Target (YcfA family protein): MGKYEKLLFQILRGSSDANISFSDLVKLLSHFGFEMRVKGSHHIFRKDGVEERPNLQKEGSKAKPYQVKQVRNLILKYKLGDEE

Starting nanobody (VHH): QVQLQESGGGLVQAGDSLRLSCAASGRTDDIFLAGWFRQAPGKEREFVAGIVVADGSTHYADFVKGRFTISRDNVKNTVYLQMNSLKPEDTAVYYCAAFVIYIRGGEDYISAYWGQGTQVTVSS

Predicted structure:
Amino acid sequence: MGKYEKLLFQILRGSSDANISFSDLVKLLSHFGFEMRVKGSHHIFRKDGVEERPNLQKEGSKAKPYQVKQVRNLILKYKLGDEE
Amino acid sequence: QVQLQESGGGLVQAGDSLRLSCAASGRTDDIFLAGWFRQAPGKEREFVAGIVVADGSTHYADFVKGRFTISRDNVKNTVYLQMNSLKPEDTAVYYCAAFVIYIRGGEDYISAYWGQGTQVTVSS
Repeated sequence: MGKYEKLLFQILRGSSDANISFSDLVKLLSHFGFEMRVKGSHHIFRKDGVEERPNLQKEGSKAKPYQVKQVRNLILKYKLGDEE
Repeated sequence: QVQLQESGGGLVQAGDSLRLSCAASGRTDDIFLAGWFRQAPGKEREFVAGIVVADGSTHYADFVKGRFTISRDNVKNTVYLQMNSLKPEDTAVYYCAAFVIYIRGGEDYISAYWGQGTQVTVSS
């Protein structure tokens, strides 16, 4: 989990958005419980209780800054996780 | 599950200090990150400061510029934000957040928990 601690802070701070790996961003969404479907280069995400259904198109190894911001806003908008 | 309660907000003048507290209760043993965020009217919620539970390392947003200090009391499960040299632009609702890791079905999952927020108002 140490690598996800660093990744999470990089995303939350917003100062390194151009330097986030696309695969790491996708994996982080999976750790937050999003389901993913892949169609070509498109990675489509869904989670119960989240209105948005992000469609992230892979265009190289790094995520685009707008994709990073989209994920950051999801983390900040929703209580992400299981309810007991 | 984790419940978070912020306290310590209020109305102050520019240049004043405030100390915010965030008390965690419930299943707190798996909290791996804790932090403070803020949201001003009409703006997006933004990161202020964070602390890694395992090693105590701290992280700050660029706008903090040494004015705020995050700390944690491991015994009380309480996270603090000492805010010095407050400015009118620091006016916002301040939220505490905790990030928890857990394993389900052999996979690692992360949950984010949020407090209800405490208002900080800095008058000029």

The site comprised helical target residues, including Y4, E5, L8, F9, L12, R13, H31, F32, I75 and L76, and loop residues such as M1, G33 and Y78 to D82. Numbering is sequential along each chain, without an antibody scheme. All structures and binding effects were computational predictions, and none was measured. Every mutation was in the binder, and each mutant was compared with the parent sequence, the best design up to that point.

## Mutant 1: A112L

In CDR3, A112 formed a backbone-to-backbone hydrogen bond with target L80. Predicted binding was improved by A112L, which was carried forward. Leucine kept that bond and reached target I75, probably covering hydrophobic surface beyond alanine's reach, although binder F99 lost contact with L12 and I75.

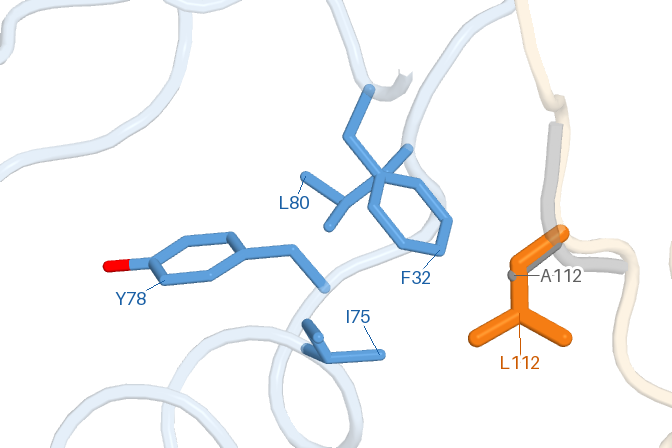
A112L (old side chain gray, new orange) is shown with target F32, I75, Y78 and L80 (blue). Here and below, any dashes link polar atoms that lie close in one sampled model; the text goes by what most predictions agree on, which may be fewer bonds.

## Mutant 2: V52A

V52 in CDR2 lay against target M1, E5 and F9. With V52A, predicted affinity increased, and the mutation joined the parent sequence. Alanine touched only E5, while binder F99 regained I75. A smaller side chain may have let the loop settle more comfortably against the helix.

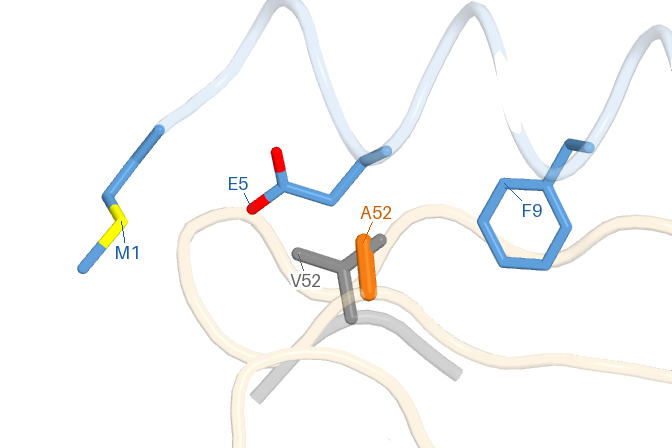
V52A is shown with target M1, E5 and F9.

## Mutant 3: F32N

F32N replaced a CDR1 ring that contacted target Y4, E5 and L8. The predicted effect was strongly negative. Asparagine only grazed E5, and binder I101 lost Y4. A short polar group presumably could not replace the ring's broad nonpolar surface.

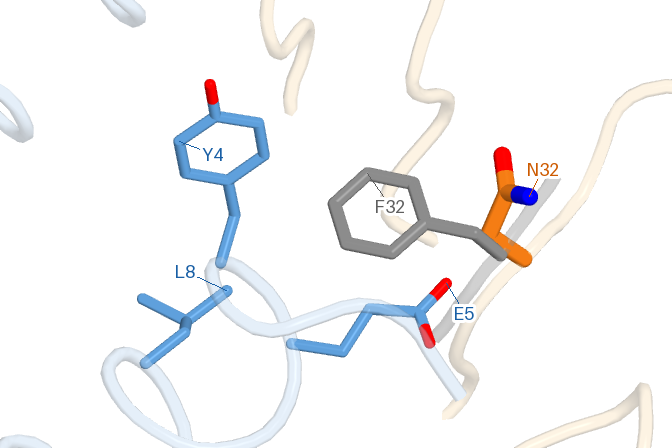
F32N is shown with target Y4, E5 and L8.

## Mutant 4: L112W

L112 touched target I75 and shared a backbone hydrogen bond with L80. L112W was expected to hurt binding severely. Tryptophan contacted target F32, I75 and L80 and formed new hydrogen bonds, but the backbone bond shifted to G81. Binder D108 lost Y4, and D55 approached the like-charged target E5. The bulky ring may have displaced the binder.

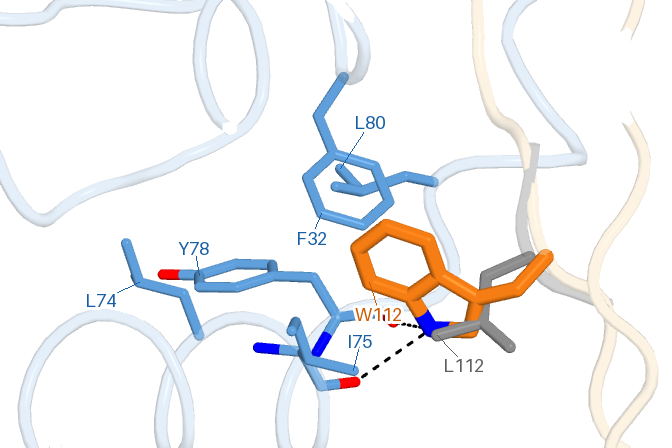
L112W is shown with target F32, I75, Y78 and L80.

## Mutant 5: I110F

I110 in CDR3 rested on target Y4, H31 and F32, with a backbone hydrogen bond to H31. I110F reduced predicted binding. Phenylalanine kept these contacts and added L28, but binder F32, A52 and F99 lost Y4, E5 and I75, respectively. Accommodating the ring probably disturbed packing elsewhere.

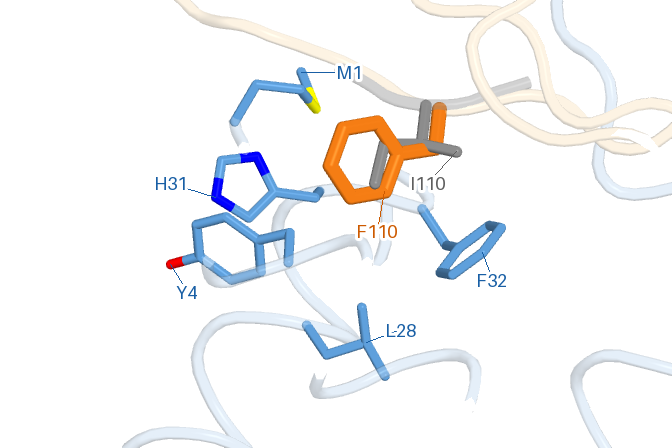
I110F is shown with target Y4, L28, H31 and F32.

## Mutant 6: A54S and Y109R

A54S altered a CDR2 residue that grazed target E5, and Y109R a CDR3 residue lying on G33. Predicted affinity increased, and both were retained. S54 hydrogen-bonded to E5 through its hydroxyl and backbone, the V53 backbone also bonded to E5, and R109 lay against H31. Binder A52 and D55 gained contact with M1. Hydrogen-bond donors plausibly suited the E5 carboxylate, but neither mutation could be credited alone.

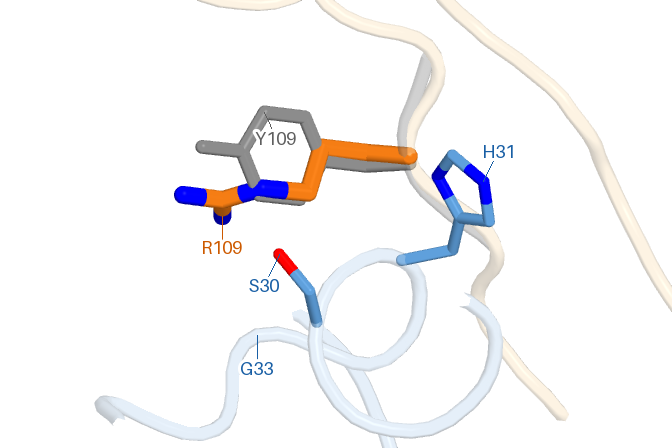
Y109R is shown with target S30, H31 and G33.

## Mutant 7: A52V and S111R

A52 touched target M1 and E5, while S111 in CDR3 brushed L80, G81 and D82. Together, A52V and S111R lowered predicted affinity. Valine added F9, and arginine formed a salt bridge with E83 and bonded to the D82 backbone, but V53 and S54 lost their bonds to E5. Crowding by valine would agree with mutant 2, although arginine's share was unresolved.

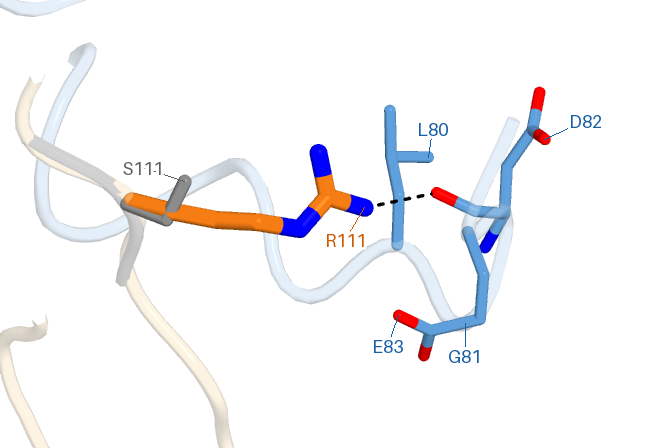
S111R is shown with target L80, G81, D82 and E83.

## Mutant 8: V53I

V53 in CDR2 bonded to target E5 through its backbone. Predicted binding was essentially unchanged by V53I, so valine stayed. Isoleucine kept the bond, which probably depended little on the side chain.

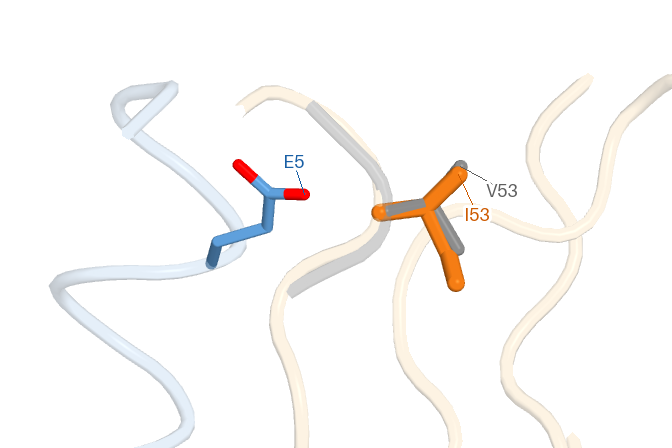
V53I is shown with target E5.

## Mutant 9: L33K

L33K placed lysine at a CDR1 position that contacted target L8 and F9. Predicted binding was sharply reduced. The mutant could not be placed reliably on the target, perhaps because burying a charge against these nonpolar residues was too costly.

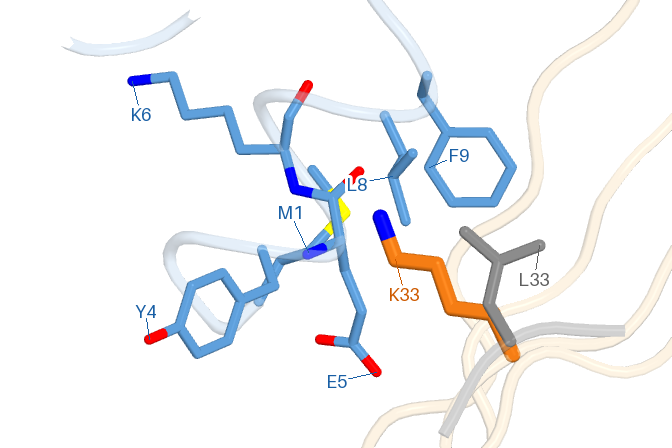
L33K, overlaid on the parent pose, is shown with target E5, L8 and F9.

## Mutant 10: S54R

S54 hydrogen-bonded to target E5 through both side chain and backbone. The predicted effect of S54R was neutral, and serine was kept. Arginine found no stable partner and V53 lost its bond to E5, while binder L33 gained contact with that residue. The hydrogen bonds thus appeared dispensable.

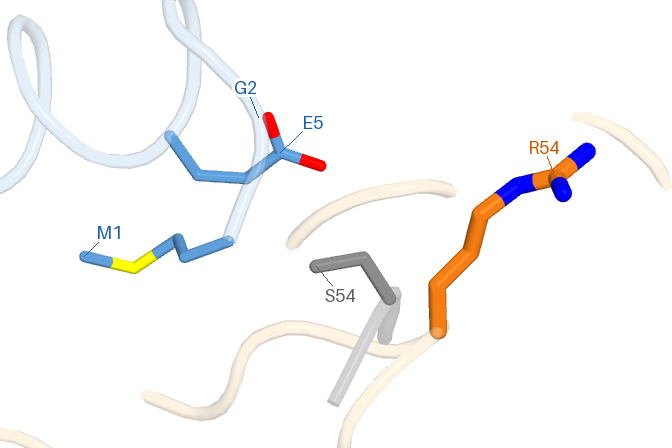
S54R is shown with target M1, G2 and E5.

## Mutant 11: H59I

H59 in CDR2 touched target M1 and F9. H59I was expected neither to help nor to hurt, and was not adopted. Isoleucine contacted only F9, which binder F47 no longer reached, and L33 gained E5. Either side chain seemed able to cover F9 adequately.

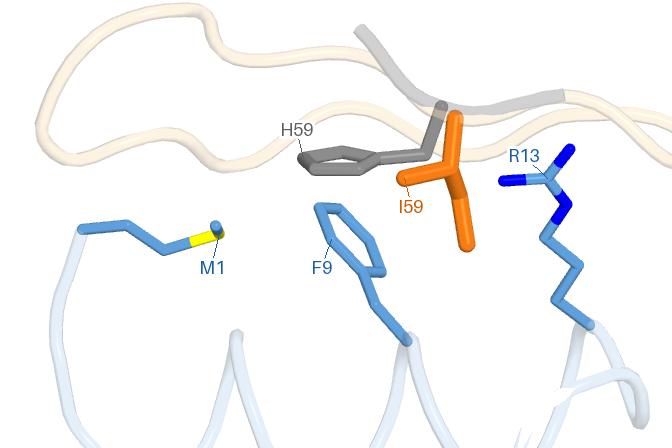
H59I is shown with target M1, F9 and R13.

## Mutant 12: D108V

D108 in CDR3 lay against target Y4 and hydrogen-bonded to it, while its backbone bonded to H31. D108V left predicted affinity about level, and the parent sequence stood. Valine kept the backbone bond and touched both residues, so nonpolar contact may have offset the lost bond to Y4.

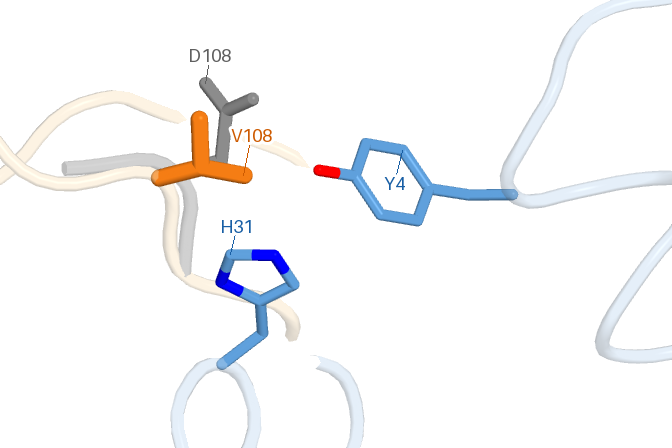
D108V is shown with target Y4 and H31.

## Mutant 13: R109H and L112I

R109 rested on target H31, and L112 touched I75 and bonded to the L80 backbone. Combining R109H with L112I made no appreciable difference to predicted binding, and neither was kept. Histidine only skimmed H31 and D82, whereas isoleucine preserved leucine's contacts and added packing against target F32 and L80. Both may have been tolerated, or their effects may have cancelled.

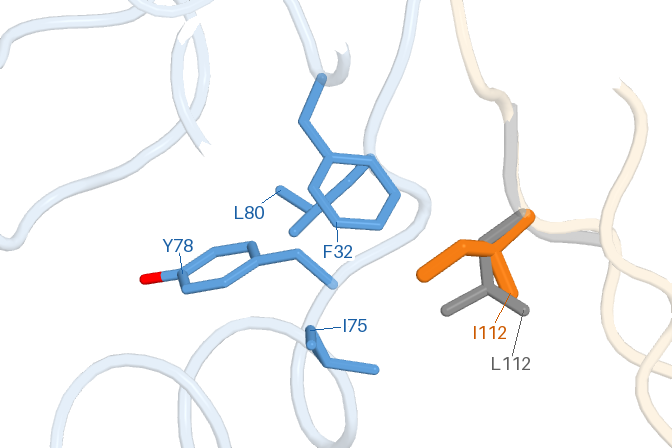
L112I is shown with target F32, I75, Y78 and L80.

## Mutant 14: I110S

I110S put a small polar residue where isoleucine met target Y4, H31 and F32. Predicted affinity decreased steeply. Serine still touched all three and added a hydrogen bond to Y4, but CDR2 lost several contacts with E5. A hydroxyl was probably a poor substitute for hydrophobic bulk among these rings.

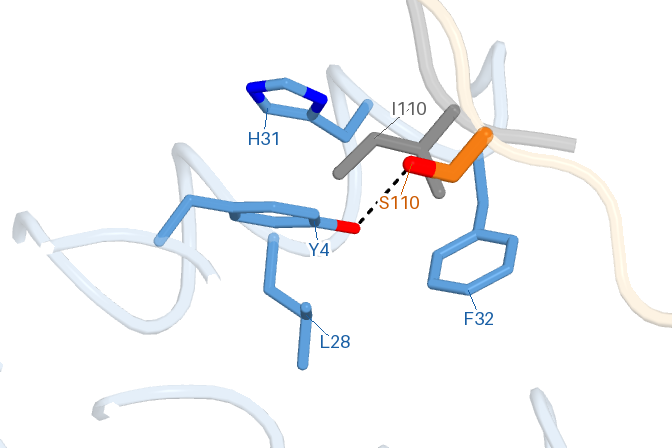
I110S is shown with target Y4, L28, H31 and F32.

## Mutant 15: L33F and I110K

L33 contacted target L8 and F9, and I110 contacted Y4, H31 and F32. The predicted effect of L33F with I110K was strongly negative. No dependable binding pose emerged. A larger ring at 33, a buried charge at 110, or both could have been responsible.

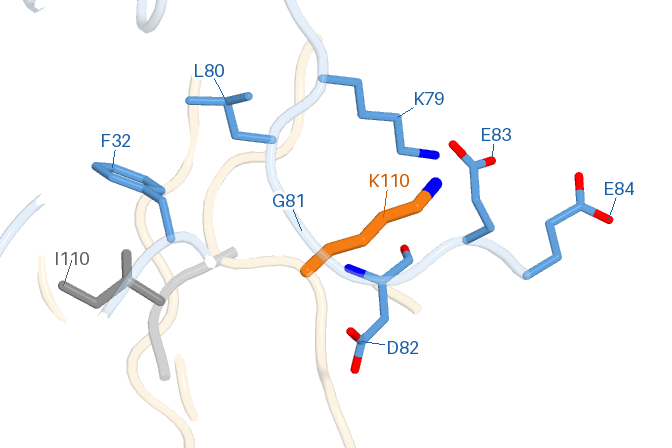
I110K, overlaid on the parent pose, is shown with target F32 and K79 to E84.

## Mutant 16: A52Y

A52Y introduced a large ring where alanine touched target M1 and E5. Predicted binding was greatly reduced. Tyrosine lay against E5 and bonded to its backbone, but binder F32 lost Y4, L33 lost L8, and V53 lost its bond to E5. The ring probably wedged the neighbouring residues away from the helix.

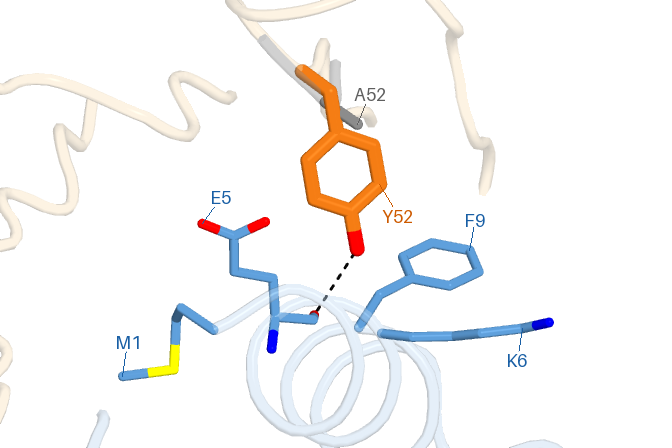
A52Y is shown with target M1, E5, K6 and F9.

## Mutant 17: I110V

I110V removed one carbon from the side chain contacting target Y4, H31 and F32. Predicted affinity fell markedly. Valine kept H31 and F32 but no longer reached Y4, and CDR2 lost contacts with M1 and its V53 bond to E5. Incomplete filling of the site was a likely cause, although the contacts did not fully explain so large an effect.

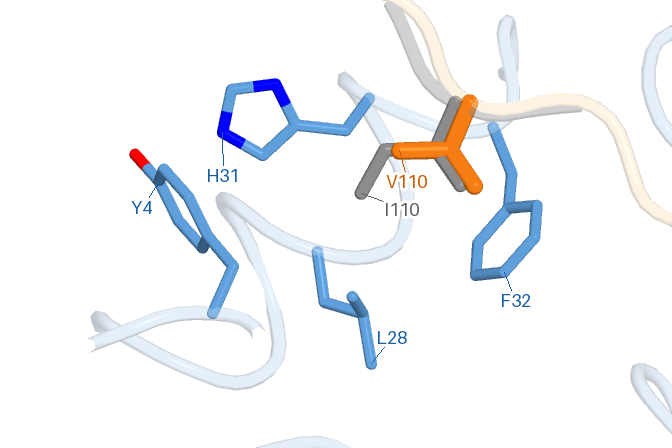
I110V is shown with target Y4, L28, H31 and F32.

## Final design and target preferences

The best design was mutant 6, carrying V52A, A54S, Y109R and A112L. Its interface was modelled with confidence, and its predicted binding was greatly improved over the starting nanobody.

Final sequence: QVQLQESGGGLVQAGDSLRLSCAASGRTDDIFLAGWFRQAPGKEREFVAGIAVSDGSTHYADFVKGRFTISRDNVKNTVYLQMNSLKPEDTAVYYCAAFVIYIRGGEDRISLYWGQGTQVTVSS

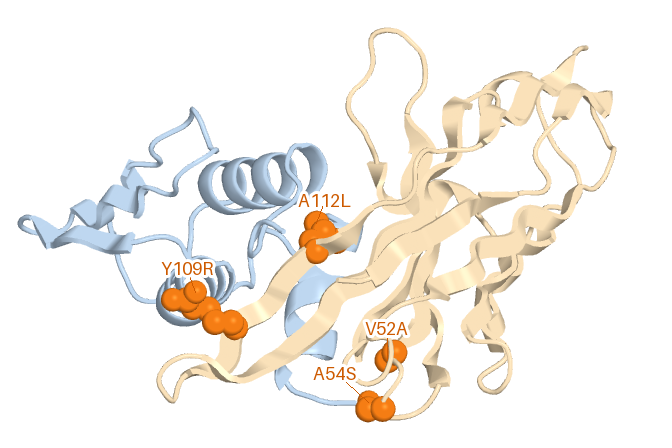
The final complex is shown with the target in pale blue, the binder in pale orange and the mutated side chains as orange spheres.

The predictions favored closely fitted hydrophobic side chains at the centre of the interface: binder F32 over target Y4, E5 and L8, L33 on L8 and F9, and I110 against Y4, H31 and F32. Position 112 favored a medium aliphatic residue beside target I75, and position 52 favored alanine. Binder F37, F47, F99 and W114 supplied further nonpolar contact, and D62 and R104 paired with target R13 and D82, although none of these was varied. Positions 53, 54, 59 and 108 tolerated the single mutations tried.

The predictions argued against polar or charged residues at binder positions 32, 33 and 110, large rings at 52, 110 and 112, and even slight shortening of I110. Added local contacts were not expected to help when they came at the expense of packing elsewhere.